Substitutions in a nanobody designed against glutaredoxin

The target is glutaredoxin from Candidatus Nanohalobia: MSEEIEVFTTPTCPYCTKIKKWLDENNHSYKEHNVGEDKEQAKRMIQRTGQRGVPQTFIGDETVLGFQPDKIEKAIQKEIES

The starting nanobody, numbered sequentially along its chain: QVQLVESGGGLVQAGGSLRLSCAASGNISSIKVMGWYRQTPGSQRELVATIDLSRLDYAGNTNYVDSVKGRFTISGDNAKNTVYLQMSSLKPEDTAVYYCNLKDIDPRRYVMYFYWGQGTQVTVSS

Folding the sequences together gives this model.
């Protein structure tokens, strides 16, 4: 499993809870960034994607806005094959 | 573009009351949680109270930090995208900048957007 997955979240975000649960259940390791507290990571997220909504998932060069497990799996598979 | 406008802050004697208002404008979805946070210099923002504006008739739609329970009441008007904080029995330790917060939940895109107001000063003198 790749250690390259980053998830940008806030506390009390229902879709952030869902994405972490889904990643755990599918045995994907990830680094979580709390963008309510970490201003540097919030700035990096917005600068890269132009979007301030959460969750956001970075997988290598790919980004996914919102809880979209099919897009996340597709991005993970693409990263494995490259 | 979403904009939050706070009002109602000021200077009040201990034991007094203030009512804060925050109106949200812009393109906002129908599922919203609004609330108030406060901050003193050198500290992190602290939750004060929240209300789920989509669930106004549900008893569990509010949440309060323990230090304000029984003294502060949060209420809202979903049609106006507006939240109110009635503050009673004010103490000097309630002195802070109070910030309005909006959590705008978009279930079609499975995303939450969050916004902050500019803050309003509340000062409670002894």

All structures and binding effects described here are computed predictions, not experimental measurements.

Here Y110E, in the binder's CDR3 loop, is examined. Predicted binding is essentially unaffected. Like the tyrosine, Glu110 rests against target Tyr15 and Phe67 and shares a backbone hydrogen bond with Phe67. It adds a salt bridge to target Lys18, perhaps offset by the cost of drawing a charge out of water. The starting design remains the reference, the best so far, on which the next mutant is built and judged.

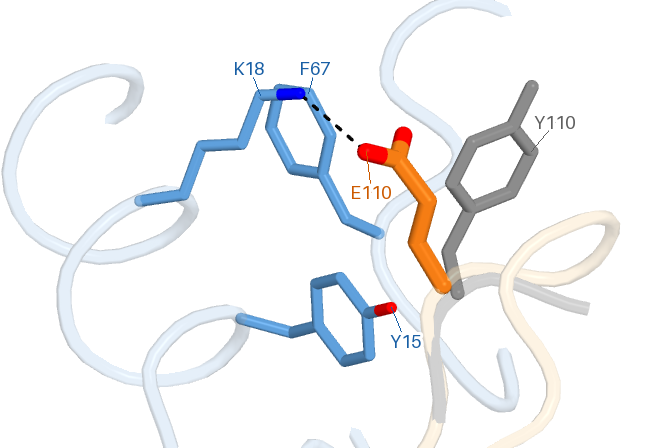
Y110E, with the old side chain gray, the new one orange, and target Tyr15, Lys18 and Phe67 blue. Throughout, dashed lines are the polar contacts of just the one model drawn; the discussion ignores those that don't recur across predictions.

If Y110Q+W113 is read as glutamine at 110 and tryptophan at 113, the substitutions are Y110Q+Y113W, and the target is predicted to find this mutant a tighter partner. Gln110 keeps the tyrosine's contacts and adds a hydrogen bond to the backbone of target Phe67. The larger ring of Trp113 still covers target Arg52 and Gly53 and now reaches Gln51 and Leu65. Binder Met112 gains contact with target Thr10 and Val54, while binder Phe114 leaves Thr10. Either substitution could supply the benefit, and both enter the new reference.

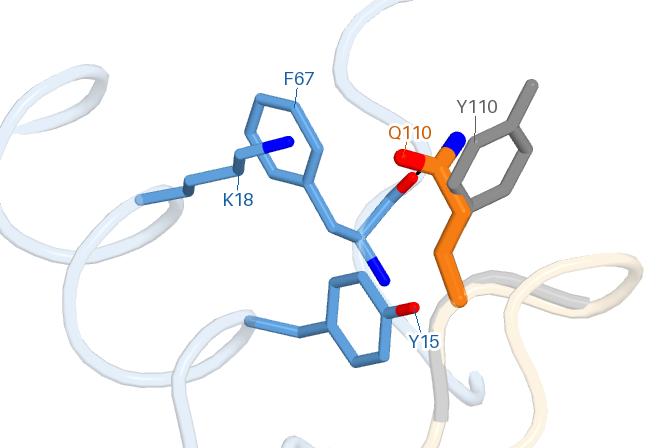
Y110Q beside target Tyr15, Lys18 and Phe67.

It is V111P whose consequences come next: predicted binding worsens greatly. Binder Val111 sits against target Gly53, Val54, Leu65 and Gly66, whereas the mutant cannot be placed reliably on the target. Proline may fit this patch poorly or distort the CDR3 backbone.

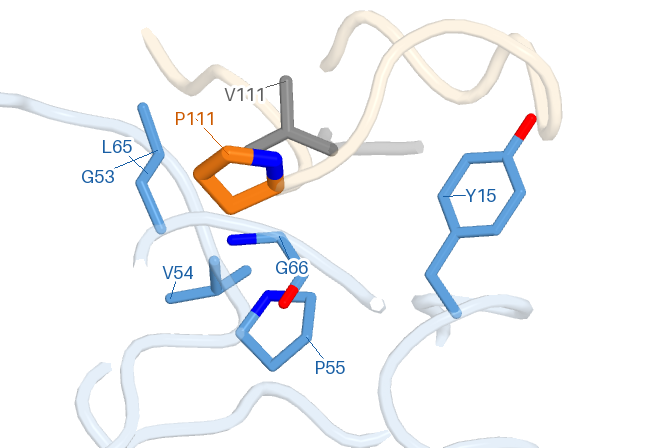
V111P laid onto the earlier design's pose, with target Tyr15, Gly53, Val54, Pro55, Leu65 and Gly66.

Here P107R is examined, and modelled binding is about the same. Proline and arginine alike only graze target Tyr15 from this CDR3 position. A close approach between two positive residues, binder Arg45 and target Lys39, disappears without evident benefit. The reference keeps Pro107.

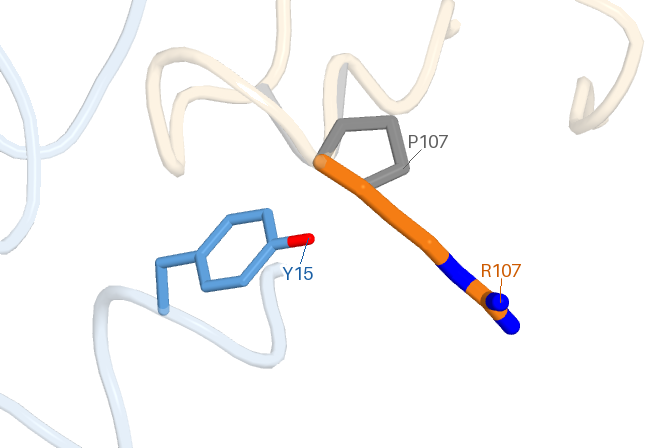
P107R beside target Tyr15.

If D106M is engineered into the binder, the target is expected to find it a far looser partner. Binder Asp106, in CDR3, only brushes target Tyr15, yet the methionine mutant has no dependable bound arrangement. Direct contacts do not explain the loss.

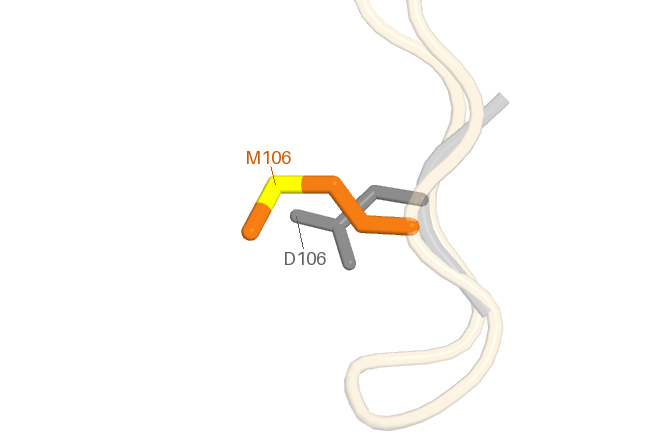
D106M, with no target residue near enough to draw.

For D106S, the predicted consequence is much worse binding. The faint contact with target Tyr15 gives way to an uncertain placement of the whole binder. Serine is small and polar, so bulk alone cannot be the trouble; the aspartate may help hold CDR3 in shape.

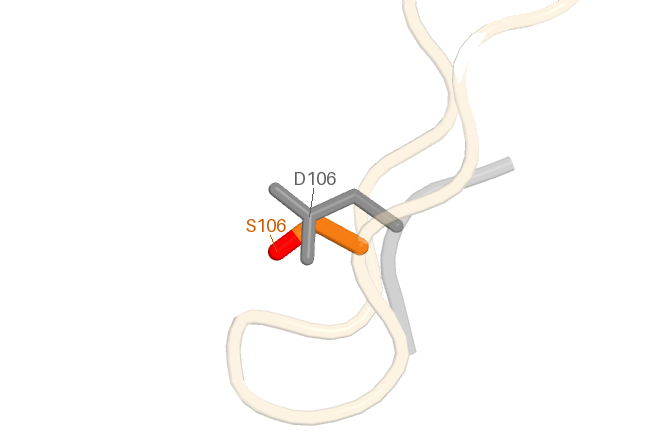
D106S, with no target residue within drawing range.

Here D106V+F114E is examined, and predicted binding is diminished. Val106 has no steady contact with the target. In the reference, binder Phe114 lies against target Val35, Met45, Arg52, Gly53 and Val54 and bonds backbone to backbone with Arg52. Glu114 trades all this for a hydrogen bond to target Thr12, and binder Met112 loses target Thr10 and Val54. Losing the ring plausibly hurts, but the two substitutions' effects cannot be separated.

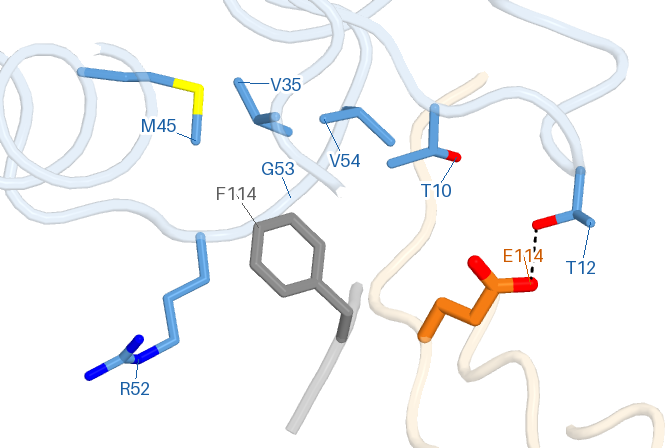
F114E among target Thr10, Thr12, Val35, Met45, Arg52, Gly53 and Val54.

With V111N engineered in, the binder is predicted to be a far looser partner. No convincing complex emerges. Asparagine is close to valine in size, but its amide needs hydrogen-bond partners, which the nonpolar side chains of target Val54 and Leu65 cannot offer. That mismatch may explain the loss.

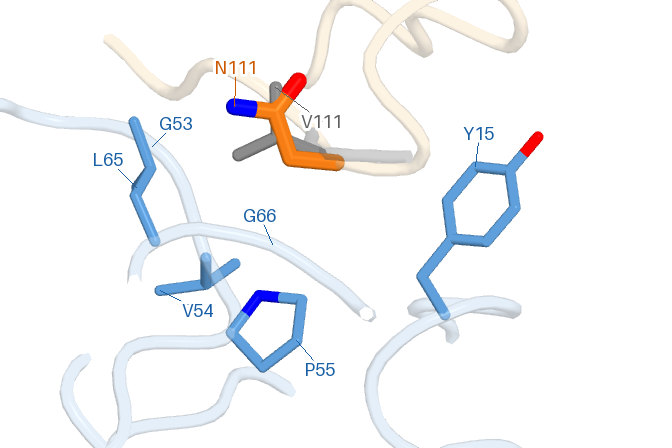
V111N with target Tyr15, Gly53, Val54, Pro55, Leu65 and Gly66.

It is Q110D that is considered now: computed binding worsens. Asp110 still touches target Tyr15 and Phe67 and keeps the bond between backbones, but the side-chain hydrogen bond to the Phe67 backbone is gone. Aspartate is shorter and lacks glutamine's amide donor, a likely cause. Binder Phe114 also loses contact with target Gly53.

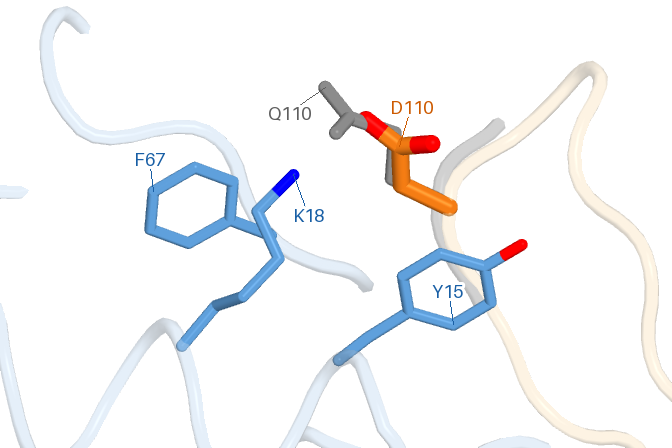
Q110D beside target Tyr15, Lys18 and Phe67.

Here V111Y is examined, and predicted binding is greatly diminished. The mutant finds no reliable position on the target. Valine lies against target Gly53 and Gly66, where the lack of side chains lets the binder approach closely, so there is probably little room for a ring.

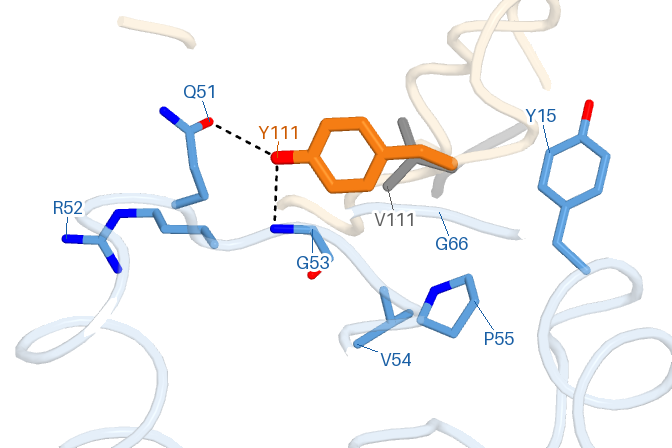
V111Y with target Tyr15, Gln51, Arg52, Gly53, Val54, Pro55 and Gly66.

If P107L+Q110G is introduced, the target is expected to find the binder a looser partner. Leu107 skims target Tyr15 as proline does. Gly110 retains only the backbone bond to target Phe67, giving up the side chain's hydrogen bond and packing. Binder Ile105 also leaves target Tyr15, and binder Phe114 leaves target Met45. The contacts point to the glycine, although it is not tested alone.

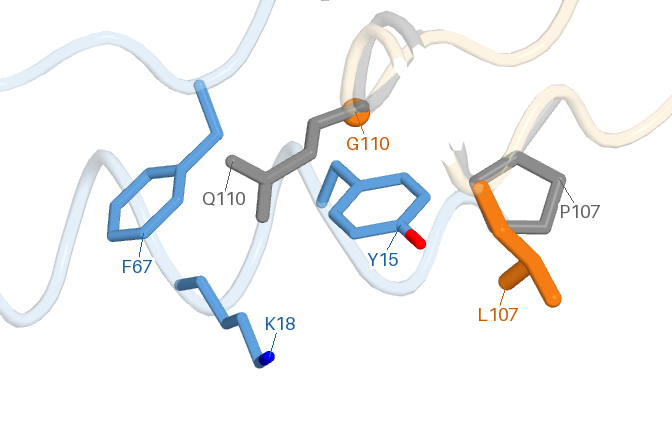
P107L+Q110G with target Tyr15, Lys18 and Phe67.

For D106N+Y115I, the modelled consequence is far worse binding. The reference rests its Tyr115, in CDR3, against target Arg52, while the mutant has no trustworthy placement. Removing that ring, neutralizing binder Asp106, or both could be responsible.

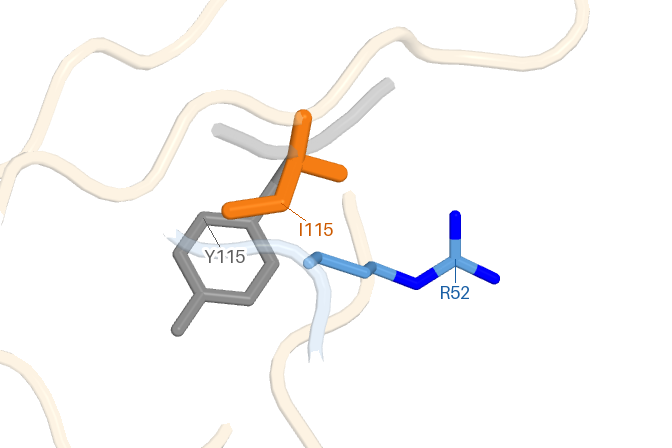
Y115I beside target Arg52.

Here D106A is examined. Predicted binding is sharply diminished, again without a well-defined complex. Methionine, serine and alanine all fail at a position that hardly meets the target, which supports the inference that Asp106 does its work within the binder.

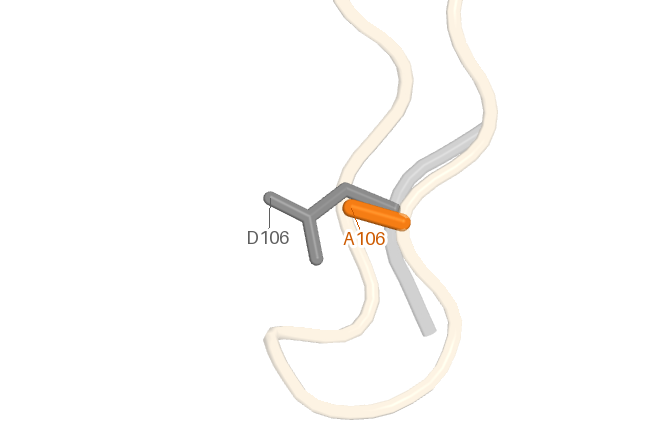
D106A, with no target residue close enough to show.

If K103E is engineered into the binder, the target is predicted to find it a far tighter partner. Lys103, near the start of CDR3, scarcely reaches target Thr12. Glu103 hydrogen-bonds to both Thr10 and Thr12 and nestles against Thr10, as suits a carboxylate facing threonine hydroxyls. The binder's framework also engages: Tyr37 meets target Gly36, and Arg45 lies against target Glu37, with a hydrogen bond between their backbones. Although binder Phe114 loses target Gly53, this mutant becomes the reference.

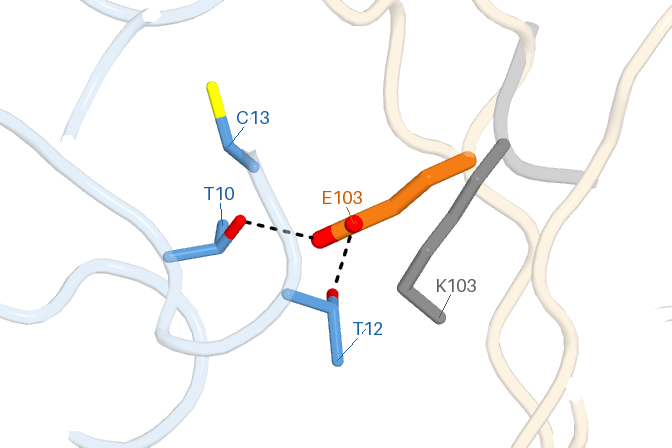
K103E with target Thr10, Thr12 and Cys13.

It is Q110G+W113Y whose consequences follow: predicted binding worsens. Gly110 loses the packing against target Tyr15 and Phe67, along with the glutamine's side-chain hydrogen bonds to Phe67 and, in this reference, Lys18. Tyr113 keeps target Arg52 and Gly53 but falls short of Leu65, and binder Phe114 loses its backbone pairing with Arg52. A new hydrogen bond from binder Gln39 to target Lys39 apparently cannot compensate for the two smaller side chains.

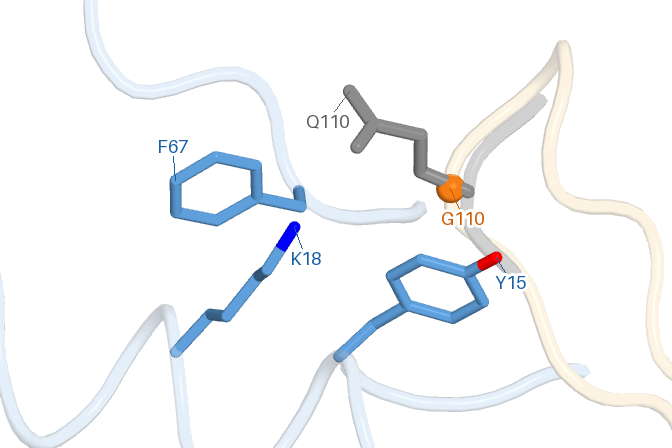
Q110G beside target Tyr15, Lys18 and Phe67.

Here E103Q is examined, and computed binding is diminished. Gln103 keeps the hydrogen bond to target Thr12 but loses its hold on Thr10. Because glutamine nearly matches glutamate in shape, the comparison suggests that the charged carboxylate, with both oxygens able to accept hydrogen bonds, is what matters.

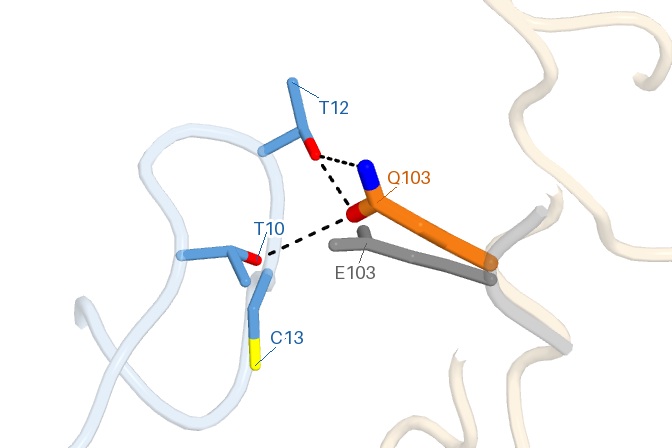
E103Q with target Thr10, Thr12 and Cys13.

With P107A+F114W engineered in, the binder is expected to be an essentially unchanged partner. Ala107 stays at the fringe of target Tyr15. Trp114 extends the phenylalanine's packing to target Ala42, Ile46 and Gly53, and replaces the backbone pairing with target Arg52 by a side-chain bond to that backbone. The broader contact brings no clear gain in this combination, and the reference stands.

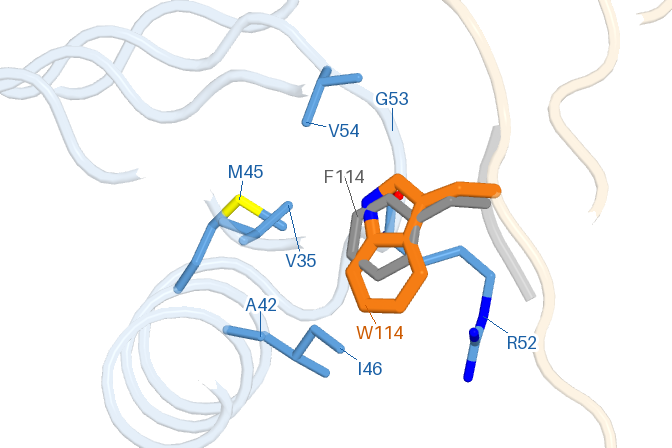
F114W among target Val35, Ala42, Met45, Ile46, Arg52, Gly53 and Val54.

For I105D, the predicted consequence is improved binding. Binder Ile105, in CDR3, simply leans on target Tyr15. Asp105 preserves that contact and adds a hydrogen bond, probably exploiting the tyrosine's hydroxyl as isoleucine cannot. This mutant becomes the reference.

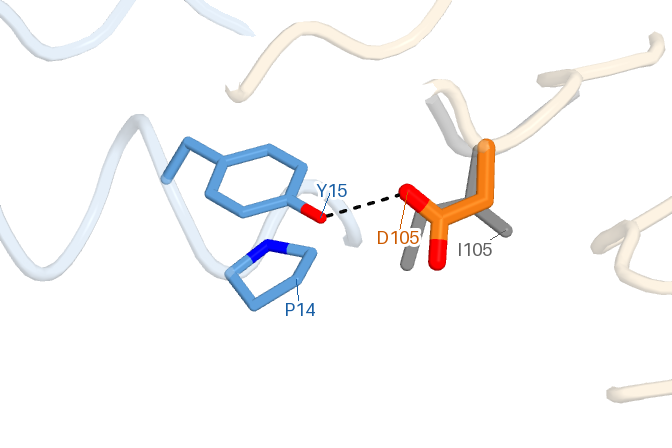
I105D beside target Pro14 and Tyr15.

Here F114Y is examined, and modelled binding is diminished. In this reference, binder Phe114 lies against target Thr10 and Gly36. Tyr114 instead meets target Val35, Met45, Arg52 and Val54, keeping the backbone pairing with Arg52 but losing the bond to its side chain. Binder Gln39 and Arg45 gain hydrogen bonds to target Lys39 and Gly36, respectively. These contacts do not clearly explain the decline; the added hydroxyl may be awkward to accommodate.

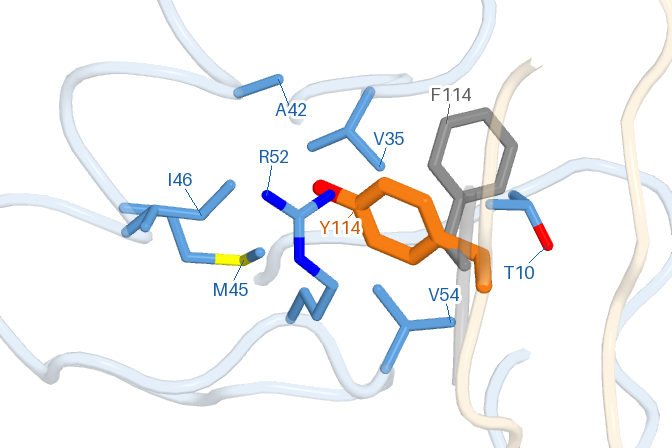
F114Y among target Thr10, Val35, Ala42, Met45, Ile46, Arg52 and Val54.

The best design overall carries K103E+I105D+Y110Q+Y113W. It is predicted to bind far better than the starting nanobody, through a confidently modelled interface.

Its sequence is: QVQLVESGGGLVQAGGSLRLSCAASGNISSIKVMGWYRQTPGSQRELVATIDLSRLDYAGNTNYVDSVKGRFTISGDNAKNTVYLQMSSLKPEDTAVYYCNLEDDDPRRQVMWFYWGQGTQVTVSS

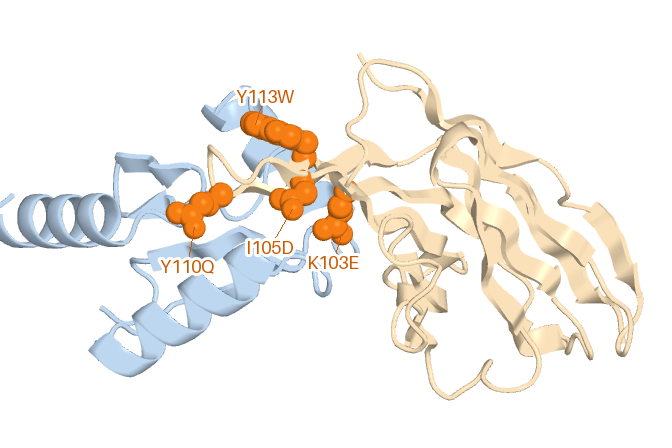
The whole final complex, with the target pale blue, the binder pale orange and the side chains that differ from the start as orange spheres.

The predictions favor an interface carried by CDR3, with support from framework Tyr37 and Arg45. They prefer polar side chains matched to particular partners: glutamate at 103 for target Thr10 and Thr12, aspartate at 105 for target Tyr15, and glutamine at 110 for target Lys18 and the Phe67 backbone. The next stretch supplies packing: compact Val111 against target Gly53, Val54, Leu65 and Gly66; Met112, never varied, against target Cys13, Pro14 and Tyr15; and Trp113, whose gain is seen only alongside Gln110, across target Arg52, Gly53 and Leu65. Position 114 suits phenylalanine, with tryptophan apparently tolerated. Backbone hydrogen bonds from binder positions 110, 112 and 114 tie this stretch to target Phe67, Val54 and Arg52.

The predictions disfavor lysine or glutamine at binder position 103, aspartate and probably glycine at 110, proline, asparagine or tyrosine at 111, and tyrosine and probably glutamate at 114. Position 107 appears permissive, but its neighbor Asp106 is best preserved, however little it touches the target.